Student: The target is a C2 domain-containing protein from Putridiphycobacter roseus.

Target sequence: MFTACQKKGCQTIYAINYSPSAEKQDGSCIYYTKGNISKIELSNFPKMDLNNEPWDADSPADIFIRYTDSMDVVKYQTAELVDVNDVVSWIFPLPIGFNKNEGVVYFKVYEADDFTVESMGIIPLDFDAYMHEANNELNKYPDSIMVSQDEIELKIFVDWTV

Starting antibody Fv, each chain numbered sequentially: VH: QVQLQESGGDLVKPGGSLRLSCAASGFTDNYGYSNWVRQAPGKGLEWLSSIWWDGSYINYADSVKGRFTISRDNAKNSLYLQMNSLRAEDTAVYYCARESFEQGIGGELAYWGQGTLVTVSS VL: QSALTQPPSASGSPGQSVTISCTGTSSGGGGLEFVSWYQQHPGKAPKLMIYEVSKRPSGVPDRFSGSKSGNTASLTVSGLQAEDEADYFCSSLAGARRAVFGGGTKLTVL

Predicted starting complex, target first:
Amino acid sequence: MFTACQKKGCQTIYAINYSPSAEKQDGSCIYYTKGNISKIELSNFPKMDLNNEPWDADSPADIFIRYTDSMDVVKYQTAELVDVNDVVSWIFPLPIGFNKNEGVVYFKVYEADDFTVESMGIIPLDFDAYMHEANNELNKYPDSIMVSQDEIELKIFVDWTV
Amino acid sequence: QVQLQESGGDLVKPGGSLRLSCAASGFTDNYGYSNWVRQAPGKGLEWLSSIWWDGSYINYADSVKGRFTISRDNAKNSLYLQMNSLRAEDTAVYYCARESFEQGIGGELAYWGQGTLVTVSS
Amino acid sequence: QSALTQPPSASGSPGQSVTISCTGTSSGGGGLEFVSWYQQHPGKAPKLMIYEVSKRPSGVPDRFSGSKSGNTASLTVSGLQAEDEADYFCSSLAGARRAVFGGGTKLTVL
């Protein structure tokens, strides 16, 4: 063999142990395959309900979020934040973990008043899109993920782990 | 197994005070809301109060606001209800109840104690 | 005074299906997304049978089912058995984690 010894290593640029000097992929790549949600920020939400009527004309909305897995099983629900009118956040007091290949998760955002709880919207998120070998290598393992649907904007803070 | 156990129910005169306790055991976490719910004899269920697991959010029904105080001690896995200015209409069985994310149930009362009787009578 | 209206009683024979209604005051249906149903035998604590309209906790038989239409939620008990004789309460979640309970329905198995 005229090249008896090729340098082997991880050639995948977004792997934790990427080796730019590797000449042959040897299956040694290490990836973050898990993470924990540490914080959620709500930076925007609709001023009108699904029937295009104001939630509460005299005060800001009271808001909470349910986090569900792909089977619609609730994994976490936030406390209600009263009279939300600015960017607000929920700090997760316990690690709310996710794993690679668990499918799409949902952030269900609700408005609550003294008499009813109504859905503001449901935001899907696929954490795998930030862990996999995609054609687009931008923004893998980001510290935070911005998601939006309709007028709801959430920033999901993530601590990635192996 | 998981268990909620209320204690402290008693006979008390109108205007009196009473403190109820609820001990939790066997839970793998204390996350979510803990609640007090009462049921007058032969009547339906009435939600009274809730407290977030870290004490940061507390809510009361209008019927008890200003008279009852909910609190918790996570080191003792205990929930409390201080009841002041008691009235005859406060006569009821008092239950503690809580959510469980172990079953994927949030916002609903998955676990209940067996109740403790409070009687308010002259 | 409850904002959720239930019939005071219902009855059926063993093996039949019985439906208990729970009617709210909301025309938008939003509050009914969190309807739950509780079973209470005499002298016992309530037991959660249905949550989020139609979901069953672990250990609840699938002959208990829930649904909603407009501002009315329904609990259906199929294959009625003697131990199903109990009081049934619907509940809806309101803001600030306030629960609202219906007045209850006494189910009699004939």

Tutor: Every structure and outcome here is a computed prediction, not a laboratory measurement.

Student: What happens on changing VH glycine 106 to phenylalanine, in CDR-H3?

Tutor: That is computed to be favorable, and the design becomes the current lead. Glycine offers only a backbone hydrogen bond to the target's Arg66. Phenylalanine keeps it and packs against target Val74, Tyr76 and Gln77. This added burial probably outweighs the salt bridges lost from VH Glu108 and VL Lys55.

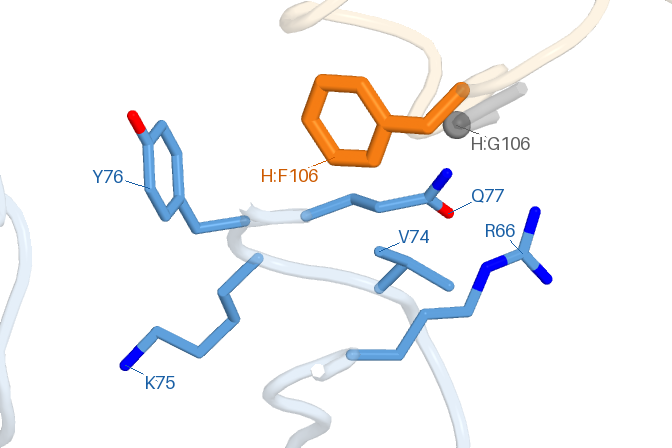
VH glycine 106 to phenylalanine near target Arg66, Val74, Tyr76 and Gln77, with old side chains gray, new ones orange and target residues blue. Here and below, any dashes link polar atoms that lie close in one sampled model; the text goes by what most predictions agree on, which may be fewer bonds.

Student: How about VH phenylalanine 106 to glutamate, with VL phenylalanine 34 to aspartate in CDR-L1?

Tutor: The pair is computed to be strongly unfavorable. No reliable pose emerges, so the new contacts are unknown. VL Phe34 lies against the target's Phe64, Arg66, Tyr110 and Val117, so both substitutions replace a packed ring with an acid. Burying charge is a plausible cost, though I cannot separate their effects.

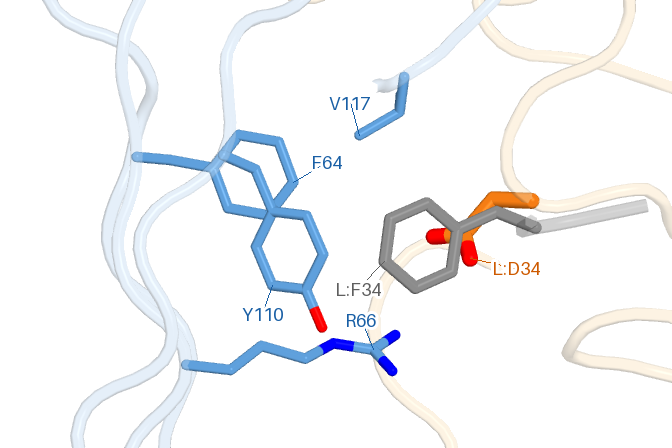
VL phenylalanine 34 to aspartate, overlaid on the earlier pose, near target Phe64, Arg66, Tyr110 and Val117.

Student: What about VL glycine 28 to aspartate in CDR-L1, plus VL alanine 96 to isoleucine in CDR-L3?

Tutor: The computed effect is neutral. VL Asp28 puts negative charge near the target's Glu118, which glycine only grazes. VL Ile96 trades a backbone hydrogen bond to target Glu80 for packing against it, while VL Phe34 and Leu93 lose some packing. Gains and losses may cancel.

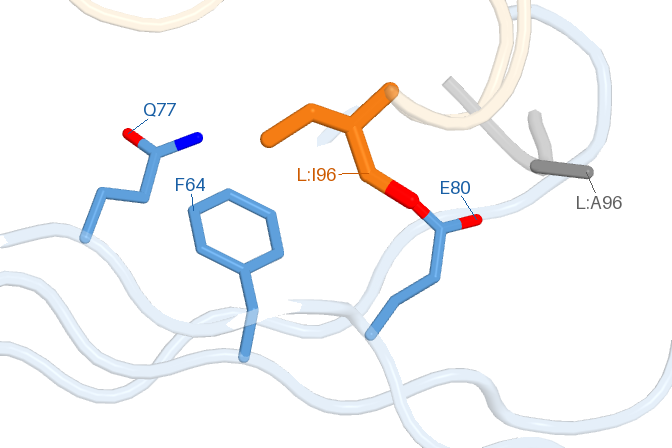
VL alanine 96 to isoleucine, with the old binder overlaid on the new pose, near target Phe64, Gln77 and Glu80.

Student: And VL glycine 29 to aspartate with VL glycine 31 to leucine?

Tutor: Together they are computed to make no real difference. Both CDR-L1 glycines merely skim the target. VL Asp29 still only brushes target Glu118, and VL Leu31 finds no lasting partner. A greasy side chain presumably offers little without a surface to cover.

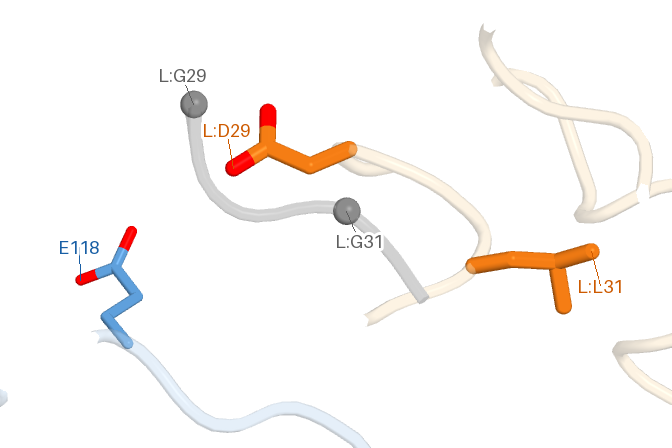
VL glycine 29 to aspartate and glycine 31 to leucine, with the old binder overlaid on the new pose, near target Glu118.

Student: What does VL glycine 30 to glutamate do?

Tutor: It too comes out neutral in the prediction. Glycine grazes the target's Glu118, and glutamate grazes that residue and Val117. The acids probably meet too loosely for repulsion to matter.

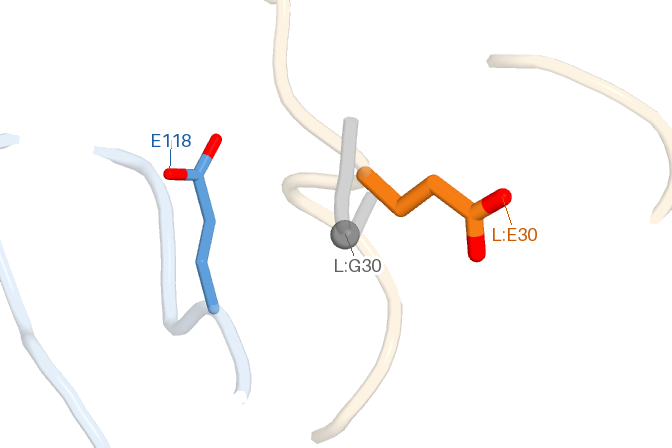
VL glycine 30 to glutamate near target Glu118.

Student: Suppose we combine VL glycine 30 to alanine with VL phenylalanine 34 to glycine?

Tutor: This is computed to be about level with the current lead. VL position 34 loses its packing, the pose shifts, and VL Gly95 loses its backbone hydrogen bond to target Asp113. VL Ala30 now rests on target Phe115. The contacts don't explain why so much loss is tolerated, but the ring is evidently dispensable in this combination.

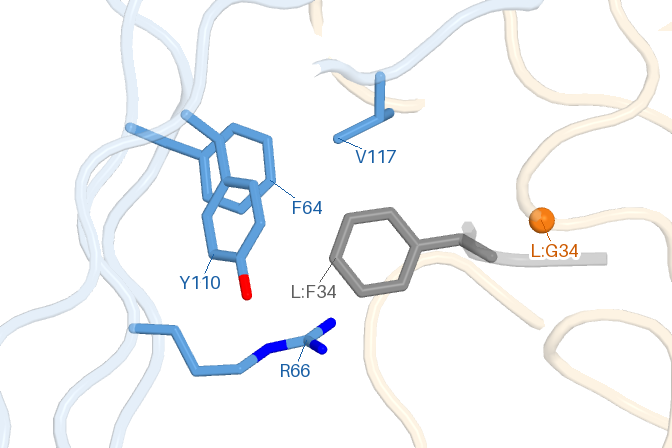
VL phenylalanine 34 to glycine near target Phe64, Arg66, Tyr110 and Val117.

Student: What about VL glycine 30 to arginine?

Tutor: The prediction is again neutral, although arginine turns a glancing contact with the target's Glu118 into a salt bridge. Either charge fares like glycine here, perhaps because water screens charges at the interface's edge.

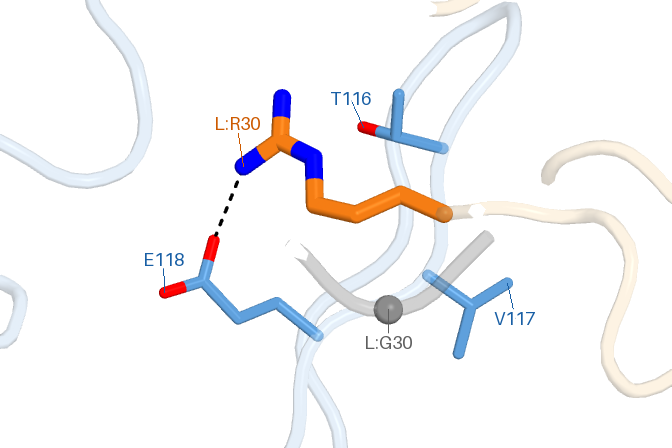
VL glycine 30 to arginine, with the old binder overlaid on the new pose, near target Thr116, Val117 and Glu118.

Student: How does VH phenylalanine 106 to isoleucine fare with VH glutamate 108 to histidine, also in CDR-H3?

Tutor: They are computed to be neither favorable nor unfavorable. VH Ile106 keeps the backbone bond to target Arg66 and packs on Val74 and Gln77, though not Tyr76. VH His108 loses glutamate's faint contact with target Arg66. Hydrophobic bulk at VH 106 may matter more than aromaticity.

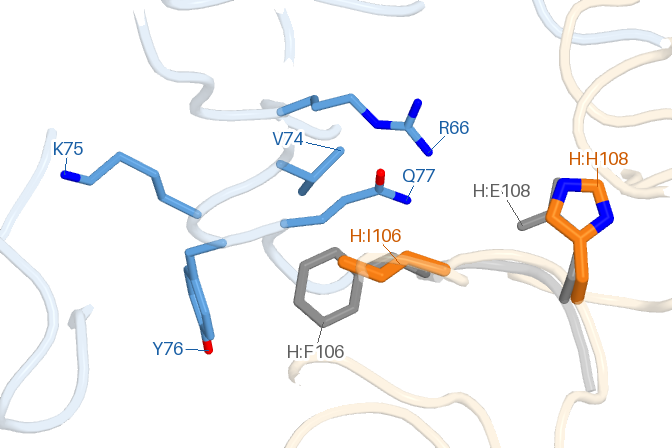
VH phenylalanine 106 to isoleucine and glutamate 108 to histidine near target Arg66, Val74, Tyr76 and Gln77.

Student: And VH tyrosine 57 to glycine in CDR-H2, with VL leucine 32 to isoleucine in CDR-L1?

Tutor: Little changes in the computed outcome. VH position 57 gives up packing on the target's Ala79 and Leu81, and VL position 32 loses its light touch on Phe115 and Thr116. New hydrogen bonds from VH Tyr31 and Tyr33 to the target backbone may compensate.

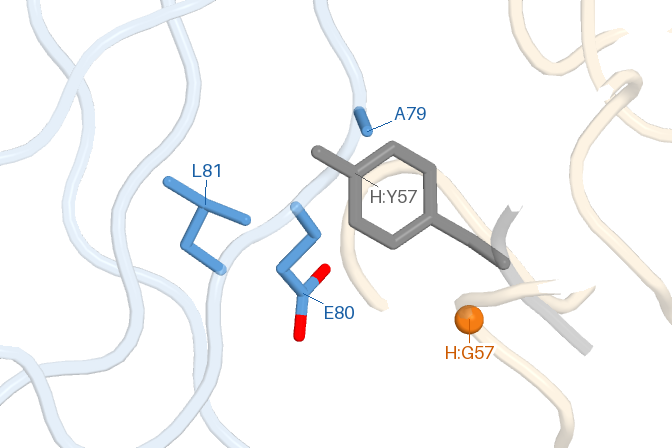
VH tyrosine 57 to glycine near target Ala79, Glu80 and Leu81.

Student: What comes of VH tryptophan 52 to tyrosine, in CDR-H2?

Tutor: It is computed to be an even trade. Both rings pack on the target's Thr78 and Ala79, and tyrosine adds hydrogen bonds to Tyr76 and the backbone of Gln77. Those may merely replace bonds to water.

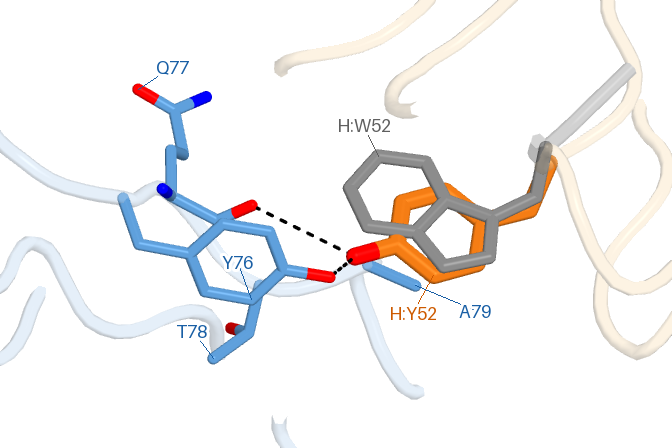
VH tryptophan 52 to tyrosine near target Tyr76, Gln77, Thr78 and Ala79.

Student: What about VH glutamate 108 to tyrosine, with VL serine 26 to tryptophan in CDR-L1?

Tutor: This design is computed to be strongly favorable and becomes the current lead. VL Ser26 hardly reaches the target's Thr116, whereas tryptophan packs on both Phe115 and Thr116. VH Tyr108, like glutamate, only brushes target Arg66. Covering a hydrophobic patch with the broad indole is a plausible explanation, but neither substitution appears alone, so the credit stays with the pair.

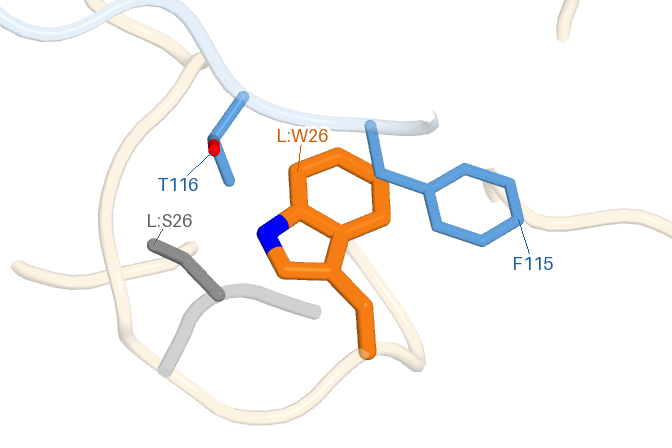
VL serine 26 to tryptophan, with the old binder overlaid on the new pose, near target Phe115 and Thr116.

Student: And VL glycine 29 to serine, with VL glutamate 52 to aspartate in CDR-L2?

Tutor: The computed result is favorable, so both carry forward in the current lead. VL position 29 has no stable target contact either way, and VL Asp52 keeps the salt bridge to target Arg66. Meanwhile VH Phe106 regains its backbone bond to that arginine, and VL Lys55 recovers a salt bridge and hydrogen bond with target Asp72. The shorter acid may let this region settle closer, though serine could contribute by shaping its loop.

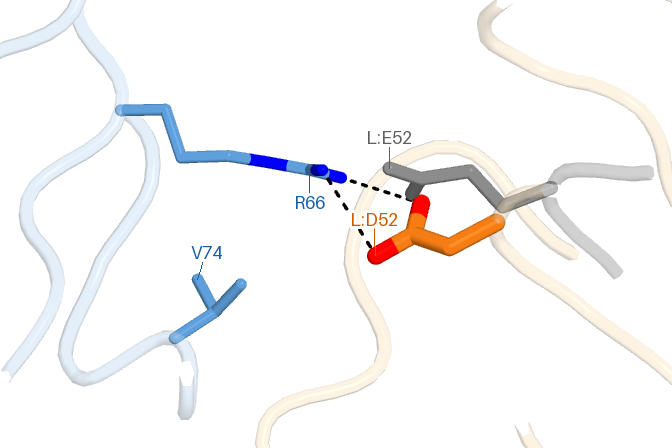
VL glutamate 52 to aspartate near target Arg66 and Val74.

Student: What does VL glycine 95 to serine do in CDR-L3?

Tutor: Its computed effect is negligible. Serine preserves the backbone bond to the target's Asp113, adds another hydrogen bond to that backbone, and packs on Ala112 and Asp113. The cost of stripping water from its hydroxyl may offset those additions.

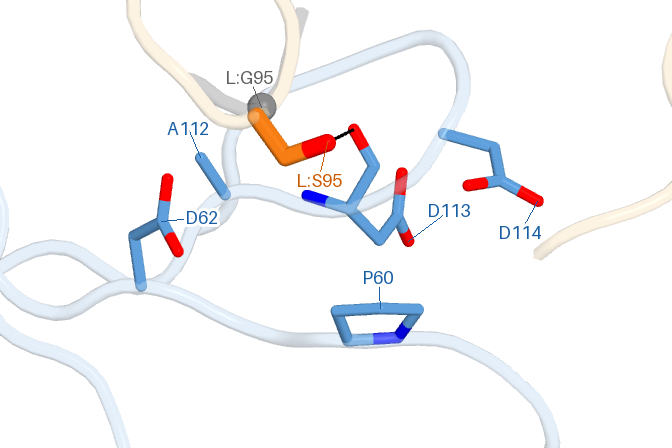
VL glycine 95 to serine near target Asp62, Ala112, Asp113 and Asp114.

Student: How about VL phenylalanine 34 to tryptophan, with VL arginine 97 to asparagine in CDR-L3?

Tutor: That combination is computed to be unfavorable. Tryptophan packs on the same target residues as phenylalanine. VL Arg97 forms a salt bridge with target Glu80, packs on Gln77 and bonds to the Thr78 backbone, whereas the short, neutral asparagine barely reaches Glu80. VH Tyr33 also loses its hydrogen bond to that glutamate. Losing arginine seems the likelier cause, but the larger ring cannot be cleared.

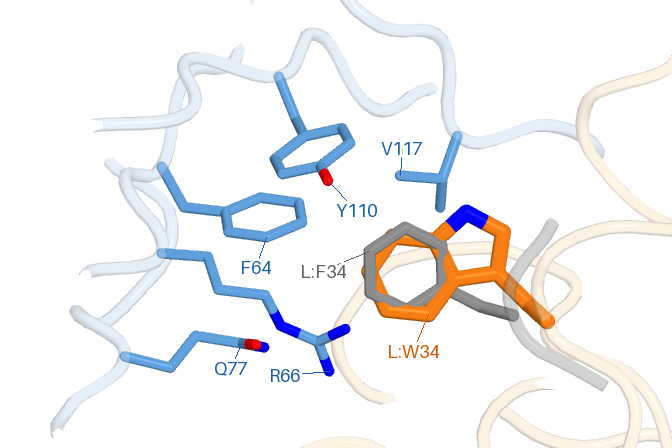
VL phenylalanine 34 to tryptophan near target Phe64, Arg66, Tyr110 and Val117.

Student: And VH tyrosine 57 to arginine, with VH phenylalanine 101 to tyrosine in CDR-H3?

Tutor: The prediction is unfavorable for this pair. VH Arg57 exchanges packing on the target's Ala79 and Leu81 for a hydrogen bond to the Glu80 backbone. VH Tyr101 stays on target Tyr76 but moves from Ile96 to Leu94. The pose shifts, and VL Trp26 comes off target Thr116. Since a design with glycine at VH 57 holds level, lost packing there seems an insufficient explanation; the new charge or hydroxyl may unsettle the fit.

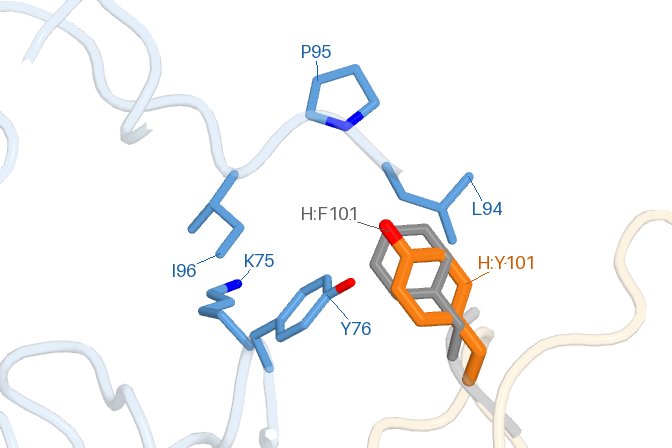
VH phenylalanine 101 to tyrosine near target Tyr76, Leu94, Pro95 and Ile96.

Student: Which design is best overall?

Tutor: The one combining VH Phe106 and Tyr108 with VL Trp26, Ser29 and Asp52. It is computed to be far more favorable than the start, with a confidently predicted interface.

Final sequence: VH: QVQLQESGGDLVKPGGSLRLSCAASGFTDNYGYSNWVRQAPGKGLEWLSSIWWDGSYINYADSVKGRFTISRDNAKNSLYLQMNSLRAEDTAVYYCARESFEQGIFGYLAYWGQGTLVTVSS VL: QSALTQPPSASGSPGQSVTISCTGTWSGSGGLEFVSWYQQHPGKAPKLMIYDVSKRPSGVPDRFSGSKSGNTASLTVSGLQAEDEADYFCSSLAGARRAVFGGGTKLTVL

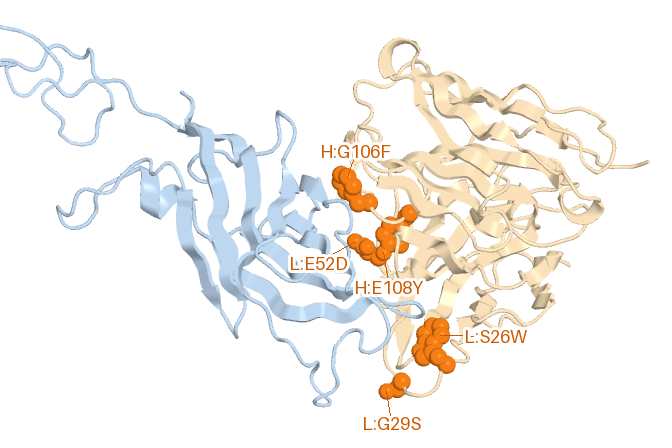
The whole final complex, with the target pale blue, the binder pale orange and side chains differing from the start as orange spheres.

Student: So what does this target want from a binder?

Tutor: The predictions favor hydrophobic bulk at VH 106, against target Val74, Tyr76 and Gln77, and tryptophan at VL 26, beside target Phe115 and Thr116, paired with VH Tyr108. Aromatics at VH 31, 33, 52, 53 and 101 cover the target around Tyr76 to Glu80 and Pro93 to Ile96. VL Phe34 and VH Tyr57 add packing but appear more negotiable.

The modelled interface also rests on matched charges: VL Asp52 with target Arg66, VL Lys55 with target Asp72, and VL Arg97 with target Glu80. Extra charges along VL 28 to 30, or extra hydrogen bonds at VH 52 and VL 95, bring no predicted gain. The combinations to avoid, on these predictions, are acids at VH 106 and VL 34, VL Asn97 with Trp34, and VH Arg57 with Tyr101.